Scientist: A phenylalanine lies on a helix at this site, with a cluster of glutamates nearby. It belongs to a HigA-family addiction module antidote protein from Paracoccaceae, and the binder is an 81-residue minibinder.

Target: MLQTLNSPTITEALDPVHPGEVLAEEFLAPKGLSAAALARHIGVPANRVSEIVAGRRAITGDTALRLAAAFGTSAEFWMGLQMRWELAVAARRGVGEVGPL

Starting binder: SEEPEWRRKLRLVIYGYPTIEKYGDWAKEAGLEEELEKLKELIDKLKEAPDDEEKKREIAQQAIALFREILRKLREKNAAQ

Predicted complex (target, then binder):
């Protein structure tokens, strides 16, 4: 029983996903759309989108609103992906022992 | 060592689905609620799957295909407007 609880499931063992990977693979690639072309369409500097796609830049609220308009998602979709990324990365690094107050 | 393609793609589903479920009014407005429920069932099966790599792969590939279909339909609906 306890050994099963200590063994990761397949979903627990997966590496976290930066939202830029979702943007690139599920939104840009199916449309044949480059990061530069998307940046022009949503009115942001080209390096903003390319750095997000590369996993070097966070999606901010401003970018999430622009992506939502371009792709018909909610802005919360993009911010949720960013939130999950940040929590996953922080959890893997660890925050030490913090008990409840 | 090299991770199988289906495991890499499953990452997109596992990290994308909860956000769609929680913040996915756009998918609900597109009439994809049944597809999202089926995707949740597949993900739940993966979380509780027995130690059977072939069965895990089969379920994962179904989840990946369904996730991509959901996103494709949303993109096509948005482009049609």
């Amino acid at each position: 029983m306890l050994q099963t609880l200590n063994s990761p499931t397949i979903t627990e063992a997966l590496d976290p996903v930066h939202p830029g990977e979702v943007l690139a693979e599920e939104f840009l690639a199916p449309k044949g759309l480059s990061a530069a072309a998307l940046a022009r369409h949503i009115g942001v500097p080209a390096n903003r989108v390319s750095e997000i796609v590369a996993g070097r830049r966070a999606i901010t609220g401003d970018t999430a609103l622009r992506l939502a308009a371009a792709f018909g998602t909610s802005a919360e979709f993009w911010m949720g992906l960013q939130m999950r990324w940040e929590l996953a990365v922080a959890a893997r690094r660890g925050v030490g022992e913090v008990g409840p107050l | 060592s090299e991770e199988p393609e289906w495991r890499r793609k499953l990452r997109l589903v596992i990290y994308g689905y909860p956000t769609i479920e929680k913040y996915g009014d756009w998918a609900k407005e597109a009439g994809l609620e049944e597809e999202l429920e089926k995707l949740k069932e597949l993900i739940d099966k993966l979380k509780e799957a027995p130690d059977d790599e072939e069965k895990k792969r089969e379920i994962a590939q179904q989840a990946i295909a369904l996730f991509r279909e959901i996103l494709r339909k949303l993109r096509e609906k948005n482009a049609a407007q």

Colleague: That is the target's Phe77, and the acids are its Glu21, Glu25 and Glu26. The binder faces them with helices 1 and 3. All structures and outcomes here are computed, and none is measured.

Scientist: What does Y15A/P18E/Y23H do in the binder's helix 1?

Colleague: The modelled interface improves, making this the current lead. Glu18 forms a salt bridge with target Arg84, where proline only packed. Ala15 keeps target Val17 but trades Asp15 and Pro16 for Arg84, while His23 keeps target Gly80 and trades Ser74 and Glu76 for Met83. The charge pair plausibly helps, though no edit is isolated.

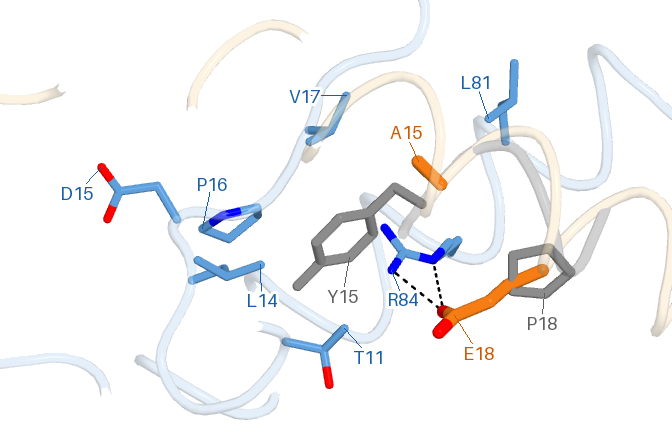
Y15A and P18E near target Val17 and Arg84, with old side chains gray, new ones orange and target residues blue. These views use one predicted model apiece and draw its polar contacts as dashes; the text counts only contacts that most of the models share.

Scientist: And R8M/L12N/F67K, across helices 1 and 3?

Colleague: It scores far below the lead, with no reliable placement. The edits remove Arg8, which pairs with target Glu21 and Glu25, and two hydrophobic groups: Leu12, against target Val17 and Val22, and Phe67, against target Glu26. Any of these losses could matter.

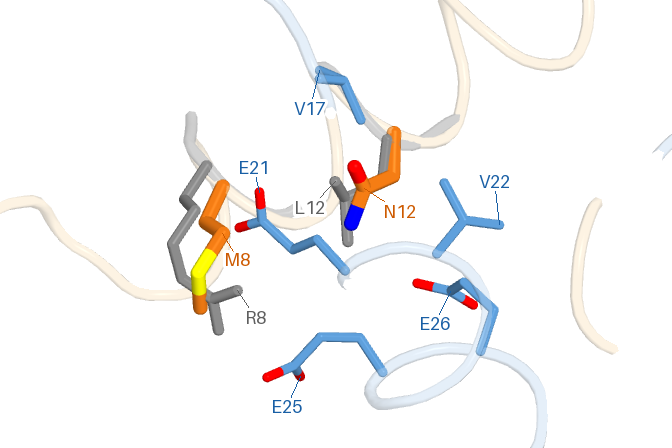
L12N and R8M laid onto the earlier pose, near target Val17, Glu21 and Glu25.

Scientist: What about R11Y/D51F/R75V?

Colleague: The predicted effect is neutral, so the lead stays. The pose shifts, and Tyr11 exchanges a hydrogen bond to the target's Asp15 backbone for packing on Pro16 and Val17. Val75 ends a like-charge encounter with target Lys31 and touches Phe27, while loop residue Phe51 has no stable partner. Gains and losses may cancel.

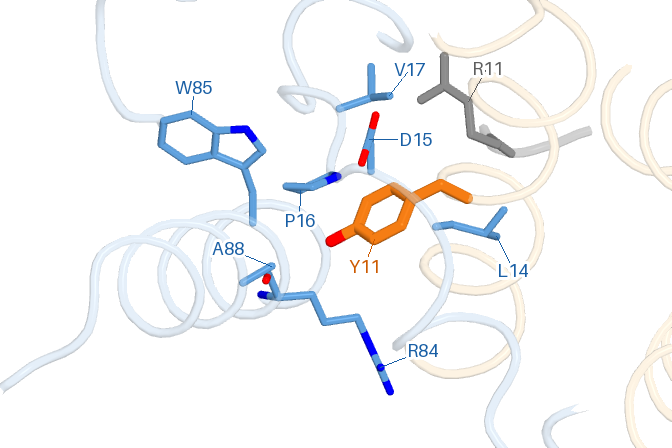
R11Y beside target Leu14, Asp15, Pro16 and Val17.

Scientist: L46F/K47R, in helix 2?

Colleague: It scores about level and is not kept. Leu46 rests on target Ile10 and Lys47 grazes Thr9 and Thr11, but neither replacement holds a contact. This edge seems to contribute little.

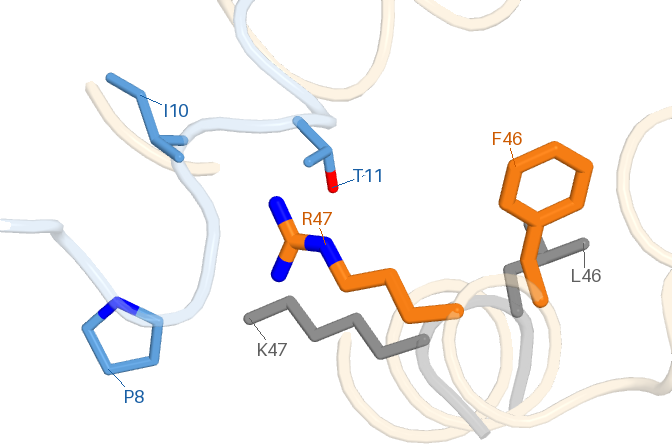
K47R and L46F near target Ile10 and Thr11.

Scientist: How does L12N/A15M/E48V fare?

Colleague: The modelled interface deteriorates sharply. In a shifted pose, Asn12 hydrogen-bonds to target Glu21 but loses Glu25, and Met15 loses target Val17. Position 48, in helix 2, stays out of contact. Both variants with Asn12 fare poorly, suggesting that a polar amide is ill suited beside the target's valines.

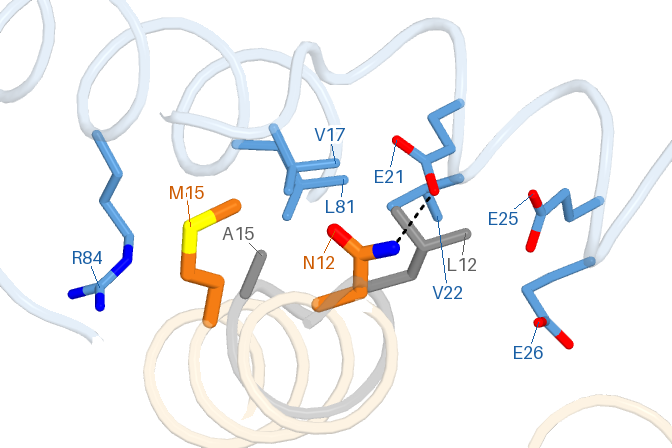
L12N and A15M near target Val17, Val22 and Arg84.

Scientist: Then L12I/W26F, in helix 1?

Colleague: The calculation favors it, and it becomes the current lead. Ile12 gives up target Val17 and reaches Glu26, still lying against Glu21, Val22 and Glu25. Glutamates have nonpolar stems that can accommodate such a side chain. Phe26 keeps tryptophan's packing on target Thr73, Ser74 and Phe77, so the lost hydrogen bond to Ser74 appears dispensable.

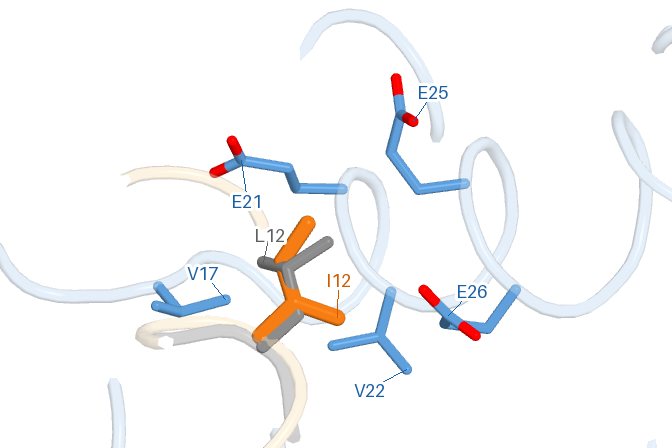
L12I among target Glu21, Val22, Glu25 and Glu26.

Scientist: What follows from H23E/F67Y?

Colleague: The predicted effect is strongly negative. Position 23 still meets target Glu76 and position 67 target Glu26, so the partners alone don't explain it. Repulsion between binder Glu23 and target Glu76 is a reasonable guess.

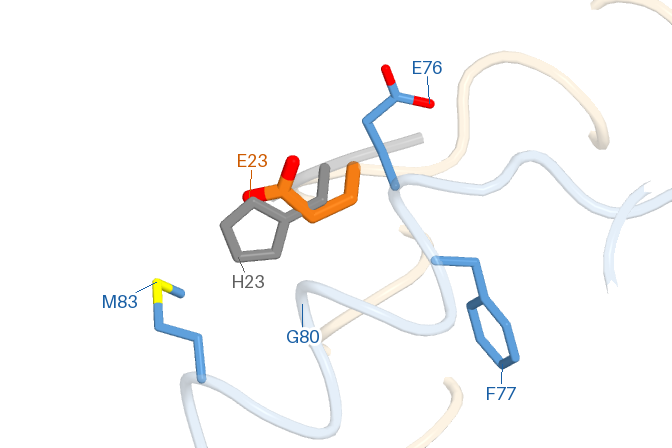
H23E near target Glu76 and Phe77.

Scientist: G16K/E18K/T19D, in the middle of helix 1?

Colleague: That is heavily disfavored, and no dependable pose emerges. Lys18 would put a positive charge opposite target Arg84, replacing the salt bridge. Gly16 and Thr19 face target Phe77 and Leu81, a hydrophobic surface where charges are probably costly to bury.

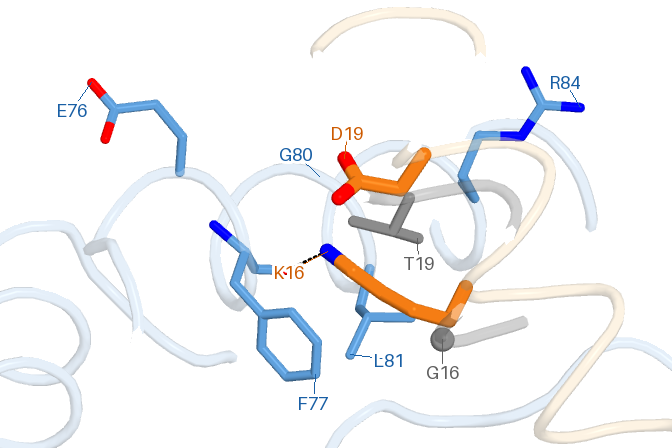
T19D and G16K laid onto the earlier pose, near target Phe77, Gly80 and Leu81.

Scientist: And F67H/R68K, in helix 3?

Colleague: The calculation shows no real preference, and the lead stands. Lys68 loses arginine's salt bridge to target Glu26 and its hydrogen bond to the Glu25 backbone. His67 hydrogen-bonds to Glu26 where phenylalanine packed, perhaps compensating.

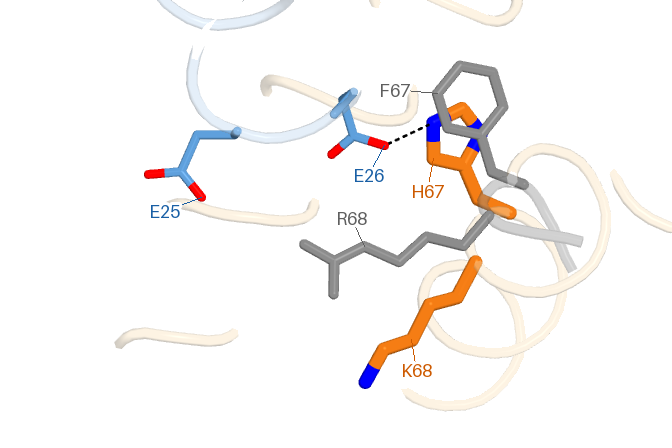
R68K and F67H beside target Glu25 and Glu26.

Scientist: What comes of E2D/L46Y/L71V?

Colleague: It scores far above the current lead and replaces it. Positions 2 and 46 have no lasting contact before or after. In helix 3, Val71 keeps target Phe27 and releases Glu26, and binder Asn78 gains a hydrogen bond to the target's Ala69 backbone. A shorter side chain may let the helix settle, but these small changes hardly explain so large a gain.

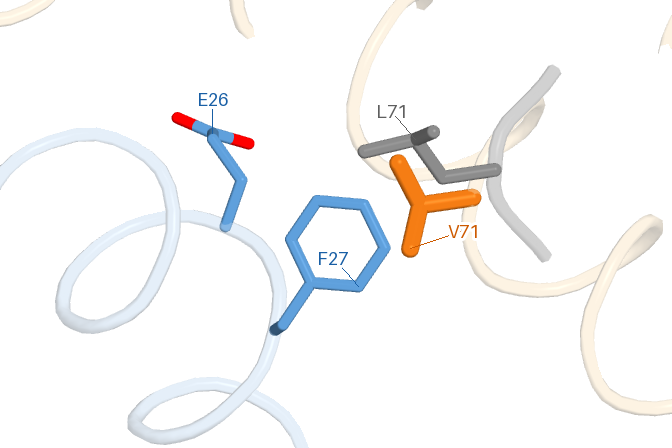
L71V beside target Glu26 and Phe27.

Scientist: R11F/Y46R/L74F, one edit in each helix?

Colleague: The modelled interface deteriorates badly. The pose moves, and Phe11 spreads over target residues including Leu14, Trp85 and Ala88, forfeiting the Asp15 backbone bond. Arg46 pairs with target Glu12, while Phe74 keeps target Gly72 but loses Thr73. Binder Arg8 and Ile12 both leave target Glu25, so the new contacts may come at the expense of the central fit.

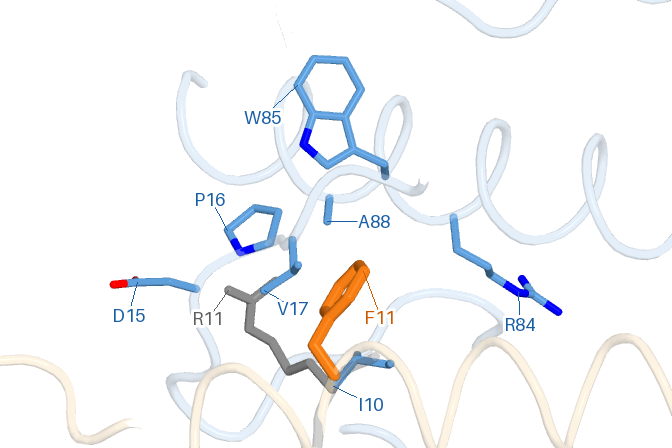
R11F near target Pro16, Trp85 and Ala88, with the old binder laid onto the new pose.

Scientist: What about G16H/T19N?

Colleague: The calculation strongly disfavors it. His16 fills the space by target Val22, Glu26, Phe27 and Phe77, and Asn19 adds hydrogen bonds to the target backbone at Phe77 and Leu81. Meanwhile binder Arg68 loses its salt bridge and Val71 loses target Phe27. Extra bulk may be wedging helix 3 away.

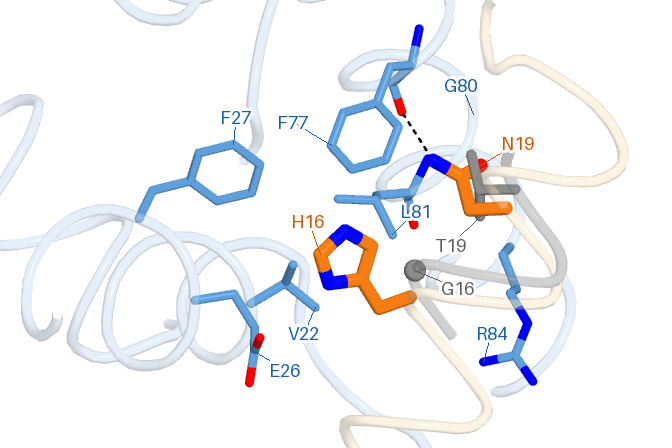
T19N and G16H near target Phe27, Phe77 and Leu81.

Scientist: And T19A/L74V/R75I?

Colleague: The predicted effect is positive, and it takes over as the current lead. Ala19 keeps target Phe77 and Leu81 but drops Gly80, and Val74 keeps target Gly72 but drops Thr73. Ile75 still touches target Lys31, without arginine's like charge, and adds Phe71. Compact nonpolar groups seem to suit these surfaces, though the credit can't be divided.

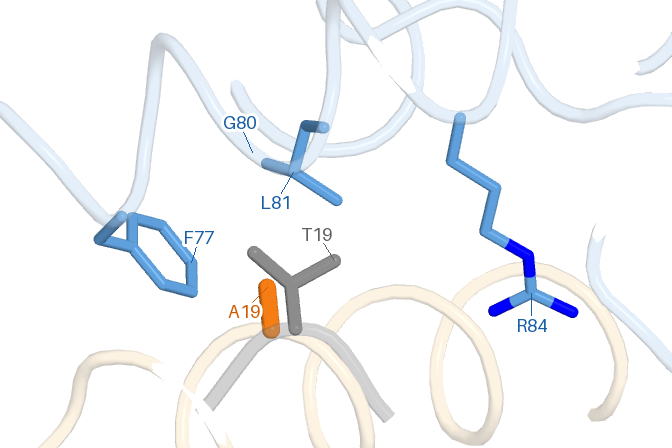
T19A facing target Phe77, Gly80 and Leu81.

Scientist: How does V13H/I20L/R68Q compare?

Colleague: It scores far below the lead. His13, in helix 1, gains a hydrogen bond to target Glu26, which valine only brushed, but Leu20 draws back from target Phe77. Gln68 loses arginine's links to target Glu25, Glu26 and Pro30. Since the Lys68 variant tolerates losing the salt bridge, that loss may not be the whole cause.

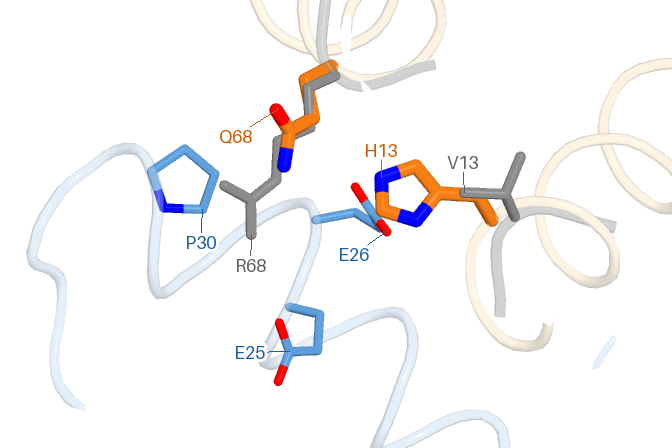
R68Q and V13H near target Glu25, Glu26 and Pro30.

Scientist: A15E/E18P/N78A?

Colleague: The predicted effect is markedly negative. The salt bridge to target Arg84 moves from position 18 to 15, and proline returns to helix 1, possibly straining it. In helix 3, Ala78 cannot make asparagine's hydrogen bonds to the target's Ala69 and Ala70 backbone, and only skims Phe71 and Gly72.

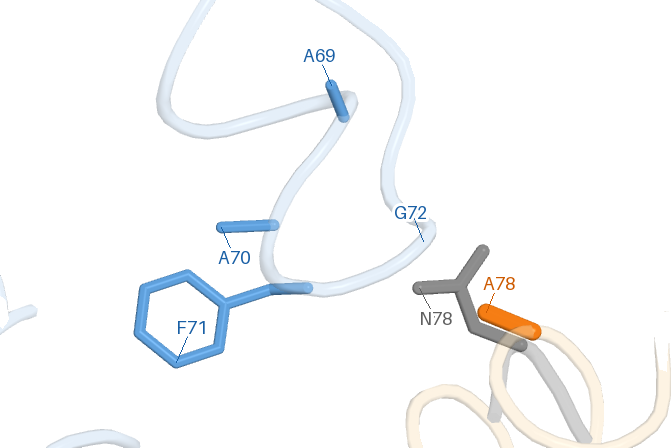
N78A beside target Ala69, Ala70, Phe71 and Gly72.

Scientist: And R11Q/A15K/N78Y?

Colleague: It is strongly disfavored, with no trustworthy pose. The edits replace Arg11 and Asn78, both bonded to the target backbone, and Lys15 would bring a positive charge near target Val17 and Arg84. Each is a possible cause.

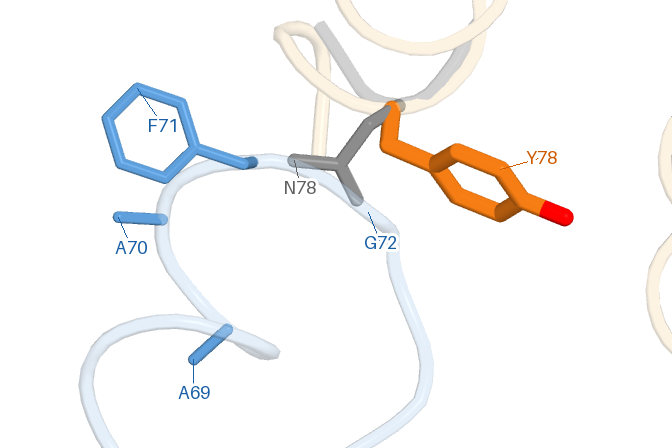
N78Y laid onto the earlier pose, near target Ala69, Ala70 and Phe71.

Scientist: Which design comes out best?

Colleague: The one combining Y15A/P18E/Y23H, L12I/W26F, E2D/L46Y/L71V and T19A/L74V/R75I. It scores far above the start, with a confidently predicted interface.

Its sequence: SDEPEWRRKLRIVIAGYEAIEKHGDFAKEAGLEEELEKLKELIDKYKEAPDDEEKKREIAQQAIALFREIVRKVIEKNAAQ

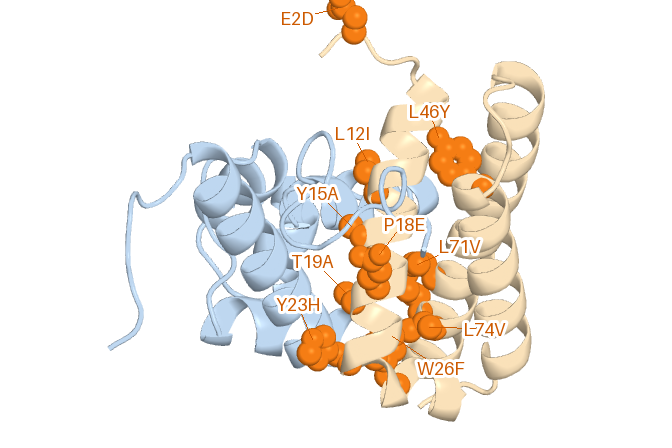
The final complex, with the target pale blue, the binder pale orange and side chains that differ from the start as orange spheres.

Scientist: So what does this target want from a binder?

Colleague: The predictions favor a close nonpolar fit, bearing in mind that edits always come in groups. On the binder, that means small residues at 15, 16 and 19, with Ile20 and Phe26 against target Phe77 and Ile12 against target Val22. Compact branched side chains at 71, 74 and 75 cover target Phe27, Gly72 and Phe71.

Around these, the predictions favor binder Glu18 opposite target Arg84, Arg8 and Arg68 opposite the target's glutamates, and Arg11, His23 and Asn78 bonding to its backbone. They argue against asparagine at 12, bulk or charge at 16 and 19, an acid at 23, lysine near target Arg84, and giving up the binder's Asn78.